# Editing a minibinder against an OmpW family protein

The target was an OmpW family protein, with the sequence: MKITQFTICALIGIASMSAYGQQNSVRAGLIDLTIHSDSPNLSTNGPTFLTPQPAGVTVGDATTLLLGYTRKLDEHFDIDVVLGLPPRHDVKGTGLLAPFGVIAQVKQAAPTVFLNYNFGAPQNKFRPFVGVGMNYTHFFDAQSTSSGQLSSGGPTKIELSDSFGWAAQVGASYKLGDRWSLVGSVATAKVKSDMTATTGSIERKTTIDFRPVVYTLGLAYGF

The starting design was an 85-residue minibinder: DILKKILKILKEMQTEIIEQLKENKILDIEFEKEIKEEEKKKNPDEKLLRLLKIEKIKTQILISLLKIFKVITKKAIEYVEKKLN

Structure prediction before any mutation:
Amino acid sequence: MKITQFTICALIGIASMSAYGQQNSVRAGLIDLTIHSDSPNLSTNGPTFLTPQPAGVTVGDATTLLLGYTRKLDEHFDIDVVLGLPPRHDVKGTGLLAPFGVIAQVKQAAPTVFLNYNFGAPQNKFRPFVGVGMNYTHFFDAQSTSSGQLSSGGPTKIELSDSFGWAAQVGASYKLGDRWSLVGSVATAKVKSDMTATTGSIERKTTIDFRPVVYTLGLAYGF
Amino acid sequence: DILKKILKILKEMQTEIIEQLKENKILDIEFEKEIKEEEKKKNPDEKLLRLLKIEKIKTQILISLLKIFKVITKKAIEYVEKKLN
């Protein structure tokens, strides 16, 4: 090996050692969850006059805190775990329920795991990525509002089933320094939940396809 | 001032995106040239052709993503500049 080739190989080796020393990263930031929900009008086991049609729901947006963890697998692939602090979503009435405004509220925890492909060389300051993965969404603290109970005629229990489905994202990272990066992404996932609103013996049901578009922006620290 | 620091970062990011876009457009042309040269050979290496075509597709996807992020970063710069004025 010539002296010049040895020097180049040594410099590449030092750079590679630094890259290997930062196999993990954590990030924190903001999530903007925009929900483009689609659901059939509510069905009921009760008399038709107690649920006049059209009567439906739509799910509102939320903003929350991003927490993320990334593990590098090689120069291009990583595993990316994305979490949000459980946000509260408003559920608004539609059709004949529209005058009631927000009729229910629910929190959700939606851990998502991606396999990402990072474009370009690992040394590049700006690296776009694409990812595919799986989402699990757990709904909790589902409550009917005062207006929702007025529309239903009494105390009402709200339940939403868990969801498990695919997820996809596109984003980019930008190196700010030795250990710090800015990371932005946009994602969607297949999130479906069966909602049941129960007032006494009367059940009102729908299946909500959330169709989320999720924007994230975070600051990442590698270690 | 935090807005001025954000603007500096955004402008540096935009410069990096533009440089990568230029570099990858050149790579796309070079991959096309290498593919055409190999295809002209009497006994083309099919494994090499497959690898070159794959690398060309990856480069084209990266160019598309860089164009998208170039627009996003430009709009972010304009927004921050508007807030400073």
């Amino acid at each position: 090996m010539k002296i010049t080739q040895f020097t180049i190989c040594a410099l590449i080796g030092i750079a590679s050692m630094s890259a290997y020393g930062q196999q993990n990263s954590v990030r924190a930031g903001l999530i903007d969850l925009t929900i483009h929900s689609d659901s059939p009008n509510l069905s009921t086991n009760g008399p038709t006059f107690l649920t006049p049609q059209p009567a439906g729901v739509t799910v509102g947006d939320a903003t929350t805190l991003l927490l993320g963890y990334t593990r590098k697998l090689d120069e291009h692939f990583d595993i990316d775990v994305v979490l949000g602090l459980p946000p509260r979503h408003d559920v608004k009435g539609t059709g004949l329920l529209a005058p009631f405004g927000v009729i229910a509220q629910v929190k959700q925890a939606a851990p998502t795991v991606f396999l990402n492909y990072n474009f370009g060389a690992p040394q590049n300051k700006f690296r776009p990525f694409v990812g595919v993965g799986m989402n699990y969404t757990h709904f909790f603290d589902a409550q009917s509002t005062s207006s929702g109970q007025l529309s239903s005629g009494g105390p009402t229990k709200i339940e939403l089933s868990d969801s498990f489905g695919w997820a996809a994202q596109v984003g980019a990272s930008y190196k700010l320094g030795d250990r710090w990066s800015l990371v932005g992404s946009v994602a969607t996932a297949k999130v479906k939940s069966d909602m049941t609103a129960t007032t006494g013996s009367i059940e009102r049901k729908t299946t909500i396809d959330f169709r989320p578009v999720v924007y994230t922006l975070g600051l990442a620290y590698g270690f | 001032d935090i807005l001025k620091k954000i603007l500096k970062i955004l402008k540096e990011m935009q410069t990096e995106i533009i440089e990568q876009l230029k570099e990858n457009k050149i790579l796309d042309i070079e991959f096309e040239k290498e593919i055409k040269e190999e295809e002209k050979k009497k006994n083309p290496d099919e494994k090499l052709l497959r690898l070159l075509k794959i690398e060309k597709i990856k480069t084209q996807i990266l160019i598309s993503l860089l164009k998208i992020f170039k627009v996003i970063t430009k709009k972010a710069i304009e927004y921050v500049e508007k807030k400073l004025n």

All structures and outcomes here are computed predictions, and none was measured experimentally.

## I17L and F69R

The binder's I17, on helix 1, rested against target F126, while F69, on helix 2, covered target F126, P128, G171 and A172. Set against the starting design, the I17L/F69R variant was predicted to bind far more weakly. It could not be placed reliably on the target. A charged arginine probably suited that nonpolar patch poorly, although leucine's different branching may also have mattered.

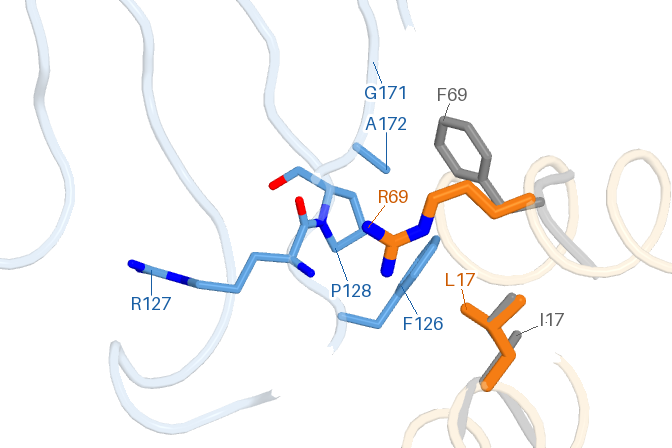
F69R and I17L on the earlier design's pose, with old side chains gray, new ones orange and target F126, R127, P128, G171 and A172 blue. Throughout, dashed lines are the polar contacts of just the one model drawn; the text goes by what most predictions agree on, which may be fewer bonds.

## M13Q and E16R

On helix 1, M13 lay against target F126 and Y174, and E16 against target K125. When M13Q and E16R were introduced, predicted binding weakened sharply. No dependable pose emerged. Glutamine may have been too polar for the aromatic rings, and arginine may have been repelled by the lysine.

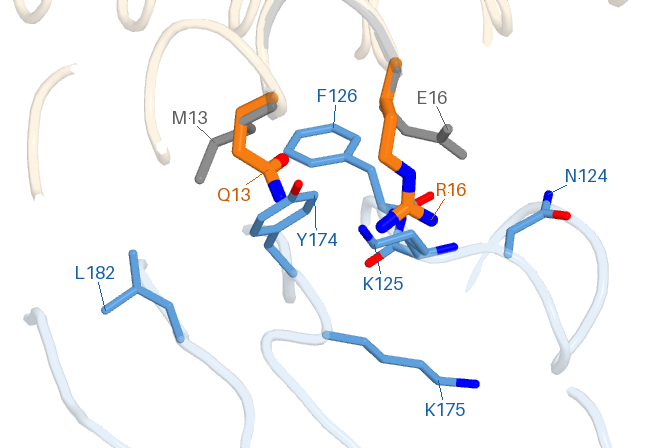
M13Q and E16R laid onto the earlier pose, near target K125, F126 and Y174.

## E12Y and I17V

The binder's E12, also on helix 1, only grazed target Y174, whereas I17 met target F126. With E12Y and I17V, the binder fell far short of the working design in the predictions. Its placement was uncertain. Valine may have been too short to reach F126 well, or tyrosine too bulky for the interface edge.

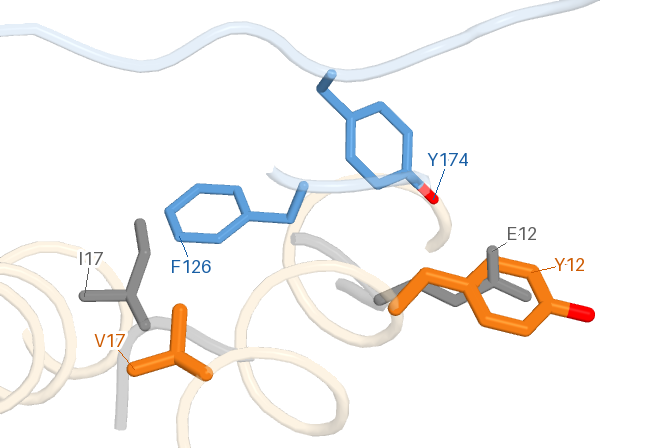
I17V and E12Y with target F126 and Y174.

## E12S and E16P

Here both glutamates were replaced, E12 at the fringe of target Y174 and E16 beside target K125. The predicted advantage went to the working design, by a wide margin. S12 still brushed Y174, and P16 contacted target F126 instead of K125. Proline lacks the backbone NH that a helix needs, so it plausibly strained helix 1.

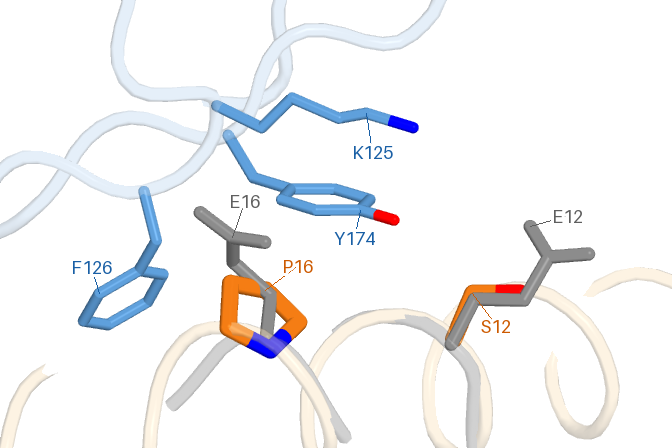
E16P and E12S with target K125, F126 and Y174.

## I9Y and L66S

The binder's I9, on helix 1, nestled against target Y174 and L176, and L66, on helix 2, against target F126. The I9Y/L66S variant was predicted to bind much less strongly than the working design. The modelling found no convincing complex. Serine probably left F126 less covered, and tyrosine may have crowded a site that had accommodated isoleucine.

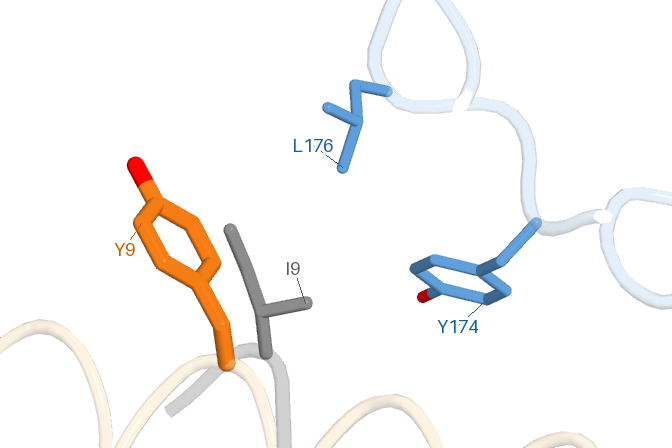
I9Y with target Y174 and L176.

## E16L and L66V

These edits removed the glutamate next to target K125 and shortened the leucine next to target F126. Compared with the working design, predicted binding was far inferior. The variant had no trustworthy pose. Leucine could not offer K125 an opposite charge, and valine, shorter and less comfortable in a helix, may have supported F126 poorly.

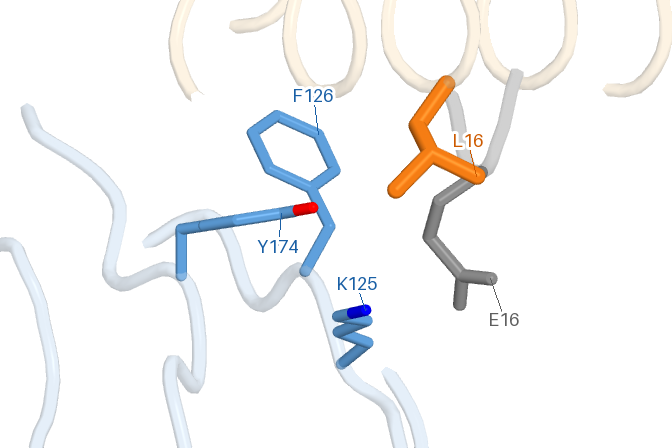
E16L with target K125, F126 and Y174.

## M13L and Q20I

The binder's M13 spanned target F126 and Y174, while Q20, further along helix 1, hydrogen-bonded to the backbone of F126. Introducing M13L and Q20I greatly weakened predicted binding. The binder's position was left unresolved. Isoleucine's side chain cannot make that hydrogen bond, and leucine may have lacked methionine's reach.

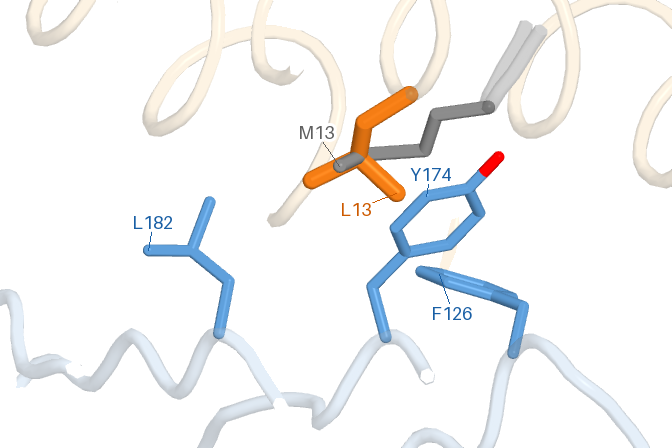
M13L with target F126, Y174 and L182.

## M13L and Q20W

M13L was next paired with tryptophan in place of Q20, the partner of the target's F126 backbone. The binder was predicted to perform far below the working design.

W20 lay against target F119, G120 and P128 without the hydrogen bond, and L13 touched F126 but not Y174. Binder L65 picked up target V170, but I9, E16 and L66 lost target L176, K125 and F126, respectively. The added nonpolar contact apparently did not make up for the disturbed fit.

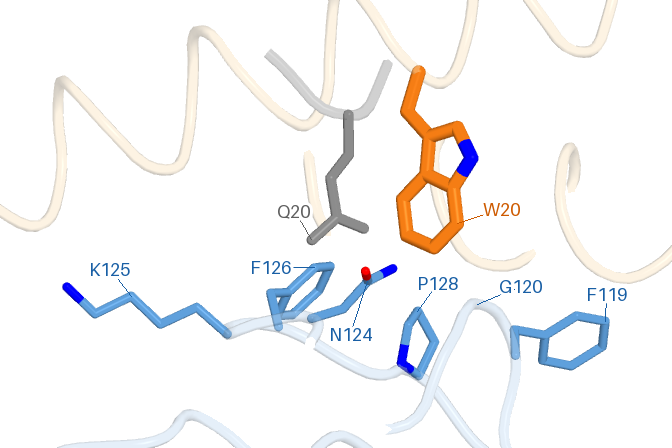
Q20W with target F119, G120, N124, K125, F126 and P128.

## I9W and M13F

The binder's I9 and M13, a helical turn apart, flanked target Y174 and also reached L176 and F126, respectively. For I9W/M13F, the computed comparison heavily favored the working design. No credible docking arrangement appeared. Large, rigid rings may have overfilled the space around Y174.

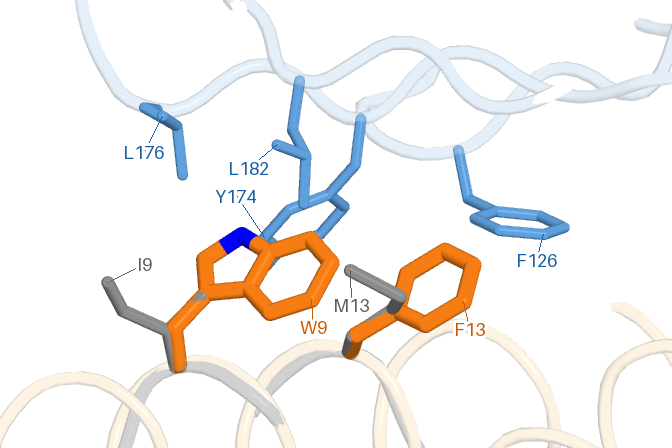
M13F and I9W laid onto the earlier pose, with target F126, Y174, L176 and L182.

## E30L and T73V

Neither E30 on helix 1 nor T73 on helix 2 touched the target consistently. The E30L/T73V variant was predicted to bind about as strongly as the working design, and was not kept. The new side chains also stayed clear of the target, which probably explains the tie.

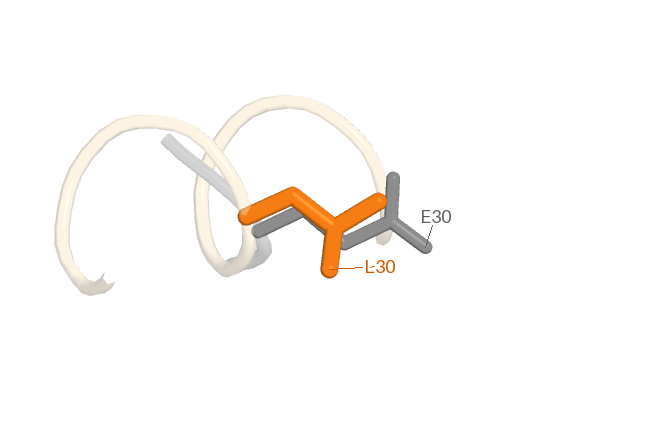
E30L, with no target residue close enough to draw.

## T73V and Y79K

T73V was then combined with an edit at Y79, another helix 2 residue without a lasting target contact. Against the working design, this variant's predicted binding was superior, and both edits were carried forward. Neither V73 nor K79 engaged the target, so the contacts did not explain the gain. An effect on the binder's own fold was possible.

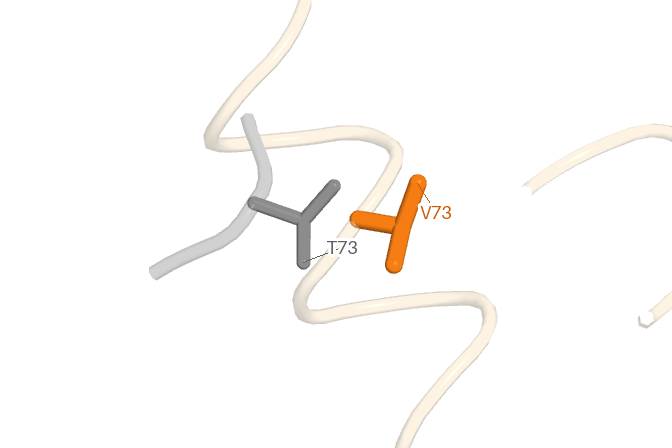
T73V, with no target residue near enough to show.

## I17T and Q20M

Both binder residues addressed target F126, I17 through nonpolar contact and Q20 through the backbone hydrogen bond. With I17T and Q20M in place, predicted binding dropped steeply. No reliable pose was found. Threonine is smaller and more polar than isoleucine, and methionine is a poor hydrogen-bonding partner, so both holds on F126 may have loosened.

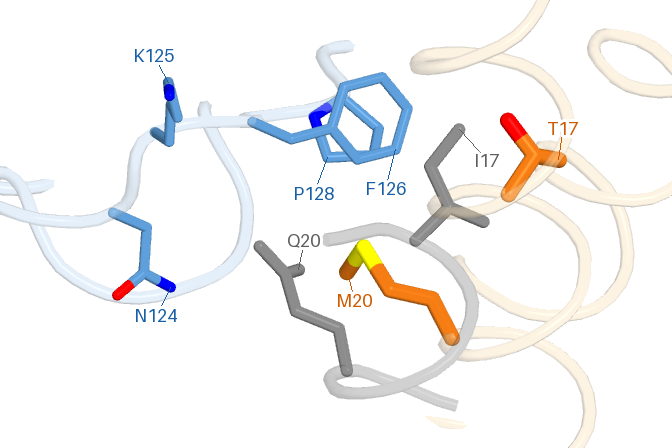
Q20M and I17T with target N124, K125, F126 and P128.

## F31H and L62Y

The binder's F31, on helix 1, made no persistent target contact, while L62, on helix 2, sat against target F119 and P128. With F31H and L62Y, the binder outperformed the working design in the predictions, and both edits were kept.

Y62 retained those contacts, reached target G120 and hydrogen-bonded to target N124, while H31 stayed off the interface. Tyrosine plausibly suited this spot by offering a ring to the nonpolar surface and a hydroxyl to the polar loop residue, although no variant separated the two edits.

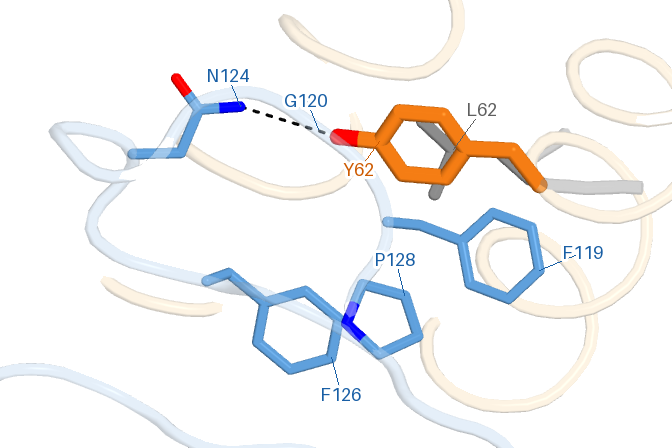
L62Y with target F119, G120, N124, F126 and P128.

## I9L and M13E

These edits returned to I9, against target Y174 and L176, and M13, against target F126 and Y174. The working design held a large predicted advantage over I9L/M13E. Both new residues kept the same neighbors, but binder K58 lost its contact with target Y117, and Y62 its hydrogen bond to N124. Placing a carboxylate against aromatic rings was probably costly, and either edit could have shifted helix 2 on the target.

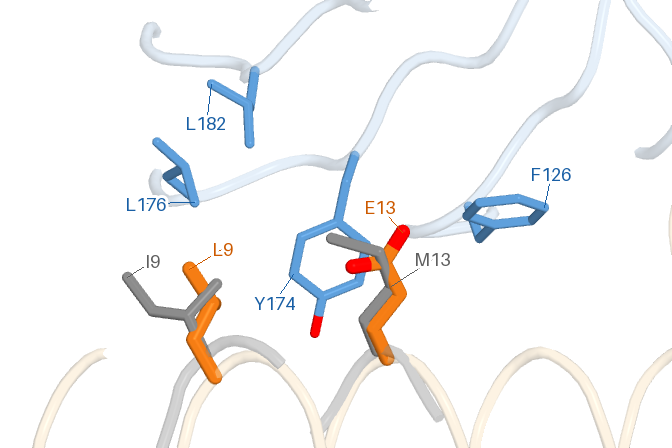
M13E and I9L with target F126, Y174, L176 and L182.

## M13A and E16Q

In the working design, M13 still bridged target F126 and Y174, and E16 touched both K125 and F126. The M13A/E16Q variant was predicted to bind less strongly. A13 kept only Y174, Q16 kept only K125, and Y62's hydrogen bond to target N124 disappeared. Thinner coverage of F126 and the missing charge beside K125 were plausible causes.

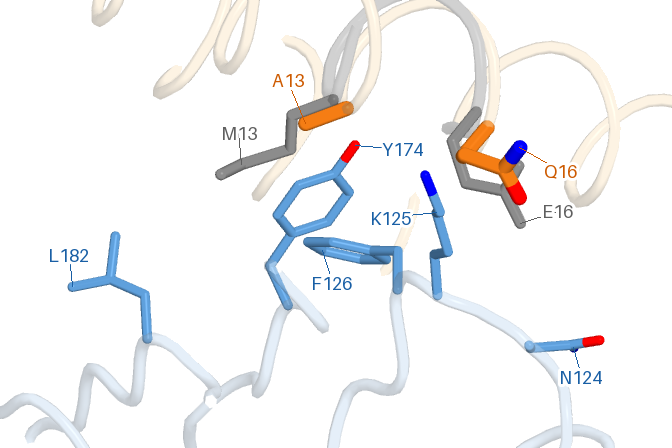
E16Q and M13A with target N124, K125, F126, Y174 and L182.

## Y62V and F69Y

On helix 2, Y62 contacted target F119, G120, P128 and N124, while F69 covered target F126, P128, G171 and A172. The Y62V/F69Y variant proved far inferior to the working design in predicted binding.

It adopted a different pose, with V62 against target W180 and Y221. The binder's Y69 hydrogen-bonded to the backbone of target L67 and touched the target's G68, Y69 and L83. Losing the ring at 62 and adding a hydroxyl at 69 may together have spoiled the original fit.

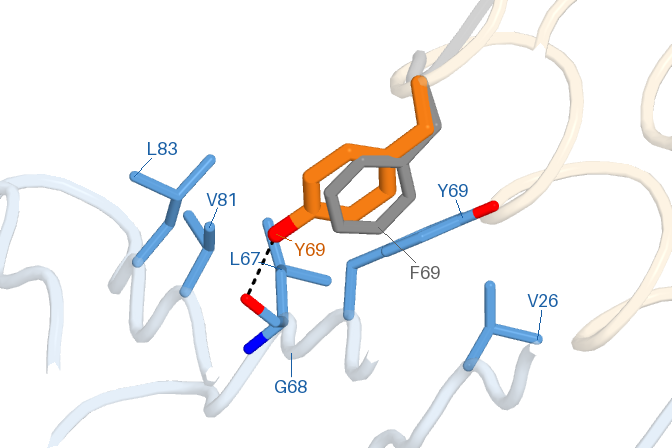
F69Y with the old binder laid onto the new pose, near target V26, L67, G68, Y69, V81 and L83.

## K58P and K79Y

The binder's K58, on helix 2, leaned on target Y117, whereas K79 had no regular target partner. When K58P was introduced along with the reversion K79Y, predicted binding weakened. P58 merely skimmed target F119, and Y79 remained off the interface. Proline gave up lysine's reach and may have bent the helix, but the reversion could also have contributed.

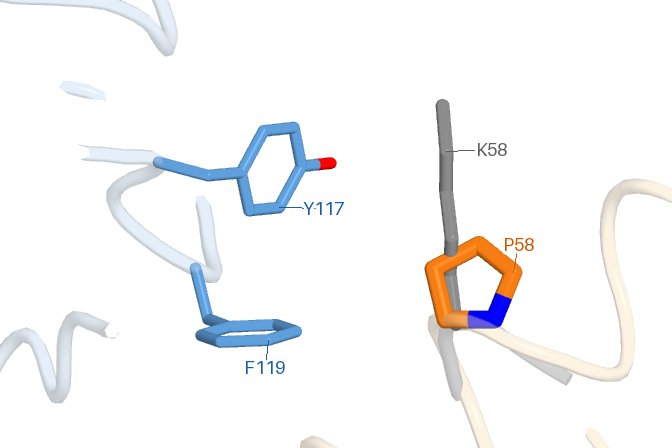
K58P with target Y117 and F119.

## Y62L and F69I

Y62L restored leucine at the position bonded to target N124, and F69I replaced the ring over target F126, P128, G171 and A172. The binder was predicted to underperform the working design badly.

L62 kept only F119 and P128, and I69 only F126. Binder E12 gained a hydrogen bond to target Y174 and L65 reached V170, but E16 lost K125 and K58 lost Y117. The smaller aliphatic side chains probably could not cover the surface that the rings had.

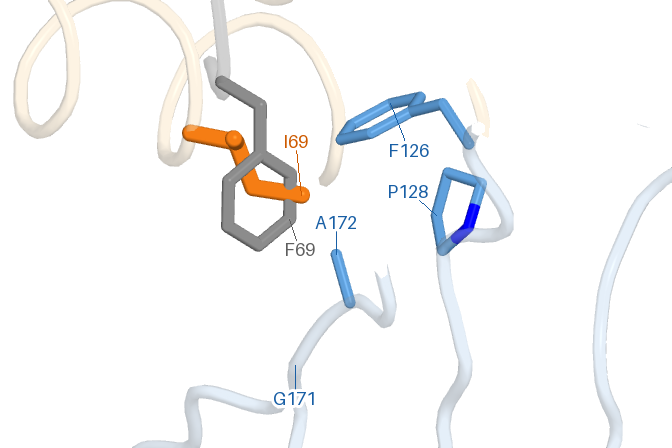
F69I with target F126, P128, G171 and A172.

## The final design

The best design overall carried F31H, L62Y, T73V and Y79K. It was predicted to bind far better than the starting design, with a confidently modelled interface.

Its sequence was: DILKKILKILKEMQTEIIEQLKENKILDIEHEKEIKEEEKKKNPDEKLLRLLKIEKIKTQIYISLLKIFKVIVKKAIEKVEKKLN

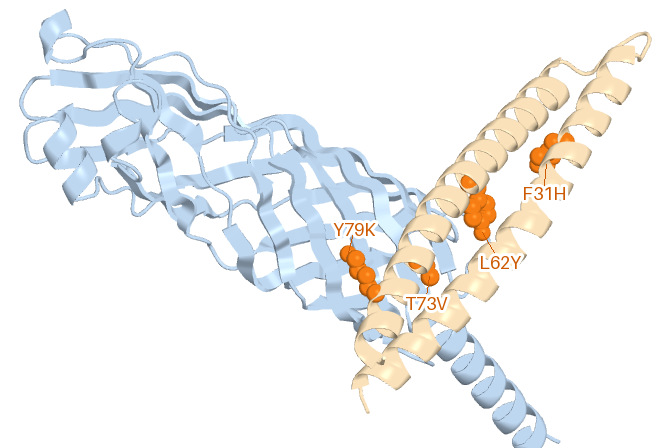
The whole final complex, with the target pale blue, the binder pale orange and side chains that differ from the start as orange spheres.

## What this target wants from a binder

The predictions favored close nonpolar coverage of the target's strand residues F126, P128 and Y174 and its loop residue F119. On binder helix 1, that meant isoleucine at 9 and 17 and a flexible methionine at 13. On helix 2, it meant I61, L65 and L66, with phenylalanine at 69 extending over target G171 and A172.

Around this core, the favored binder residues were E16 beside target K125, Q20 bonded to the F126 backbone, K58 against Y117, and Y62 reaching N124.

Because edits came in pairs, individual preferences remain inferences. The predictions nevertheless argued against charged or polar groups in the nonpolar core, prolines in the helices, bulky rings at binder positions 9 and 13, shorter side chains around target F126, and giving up Q20's hydrogen bond for extra nonpolar contact.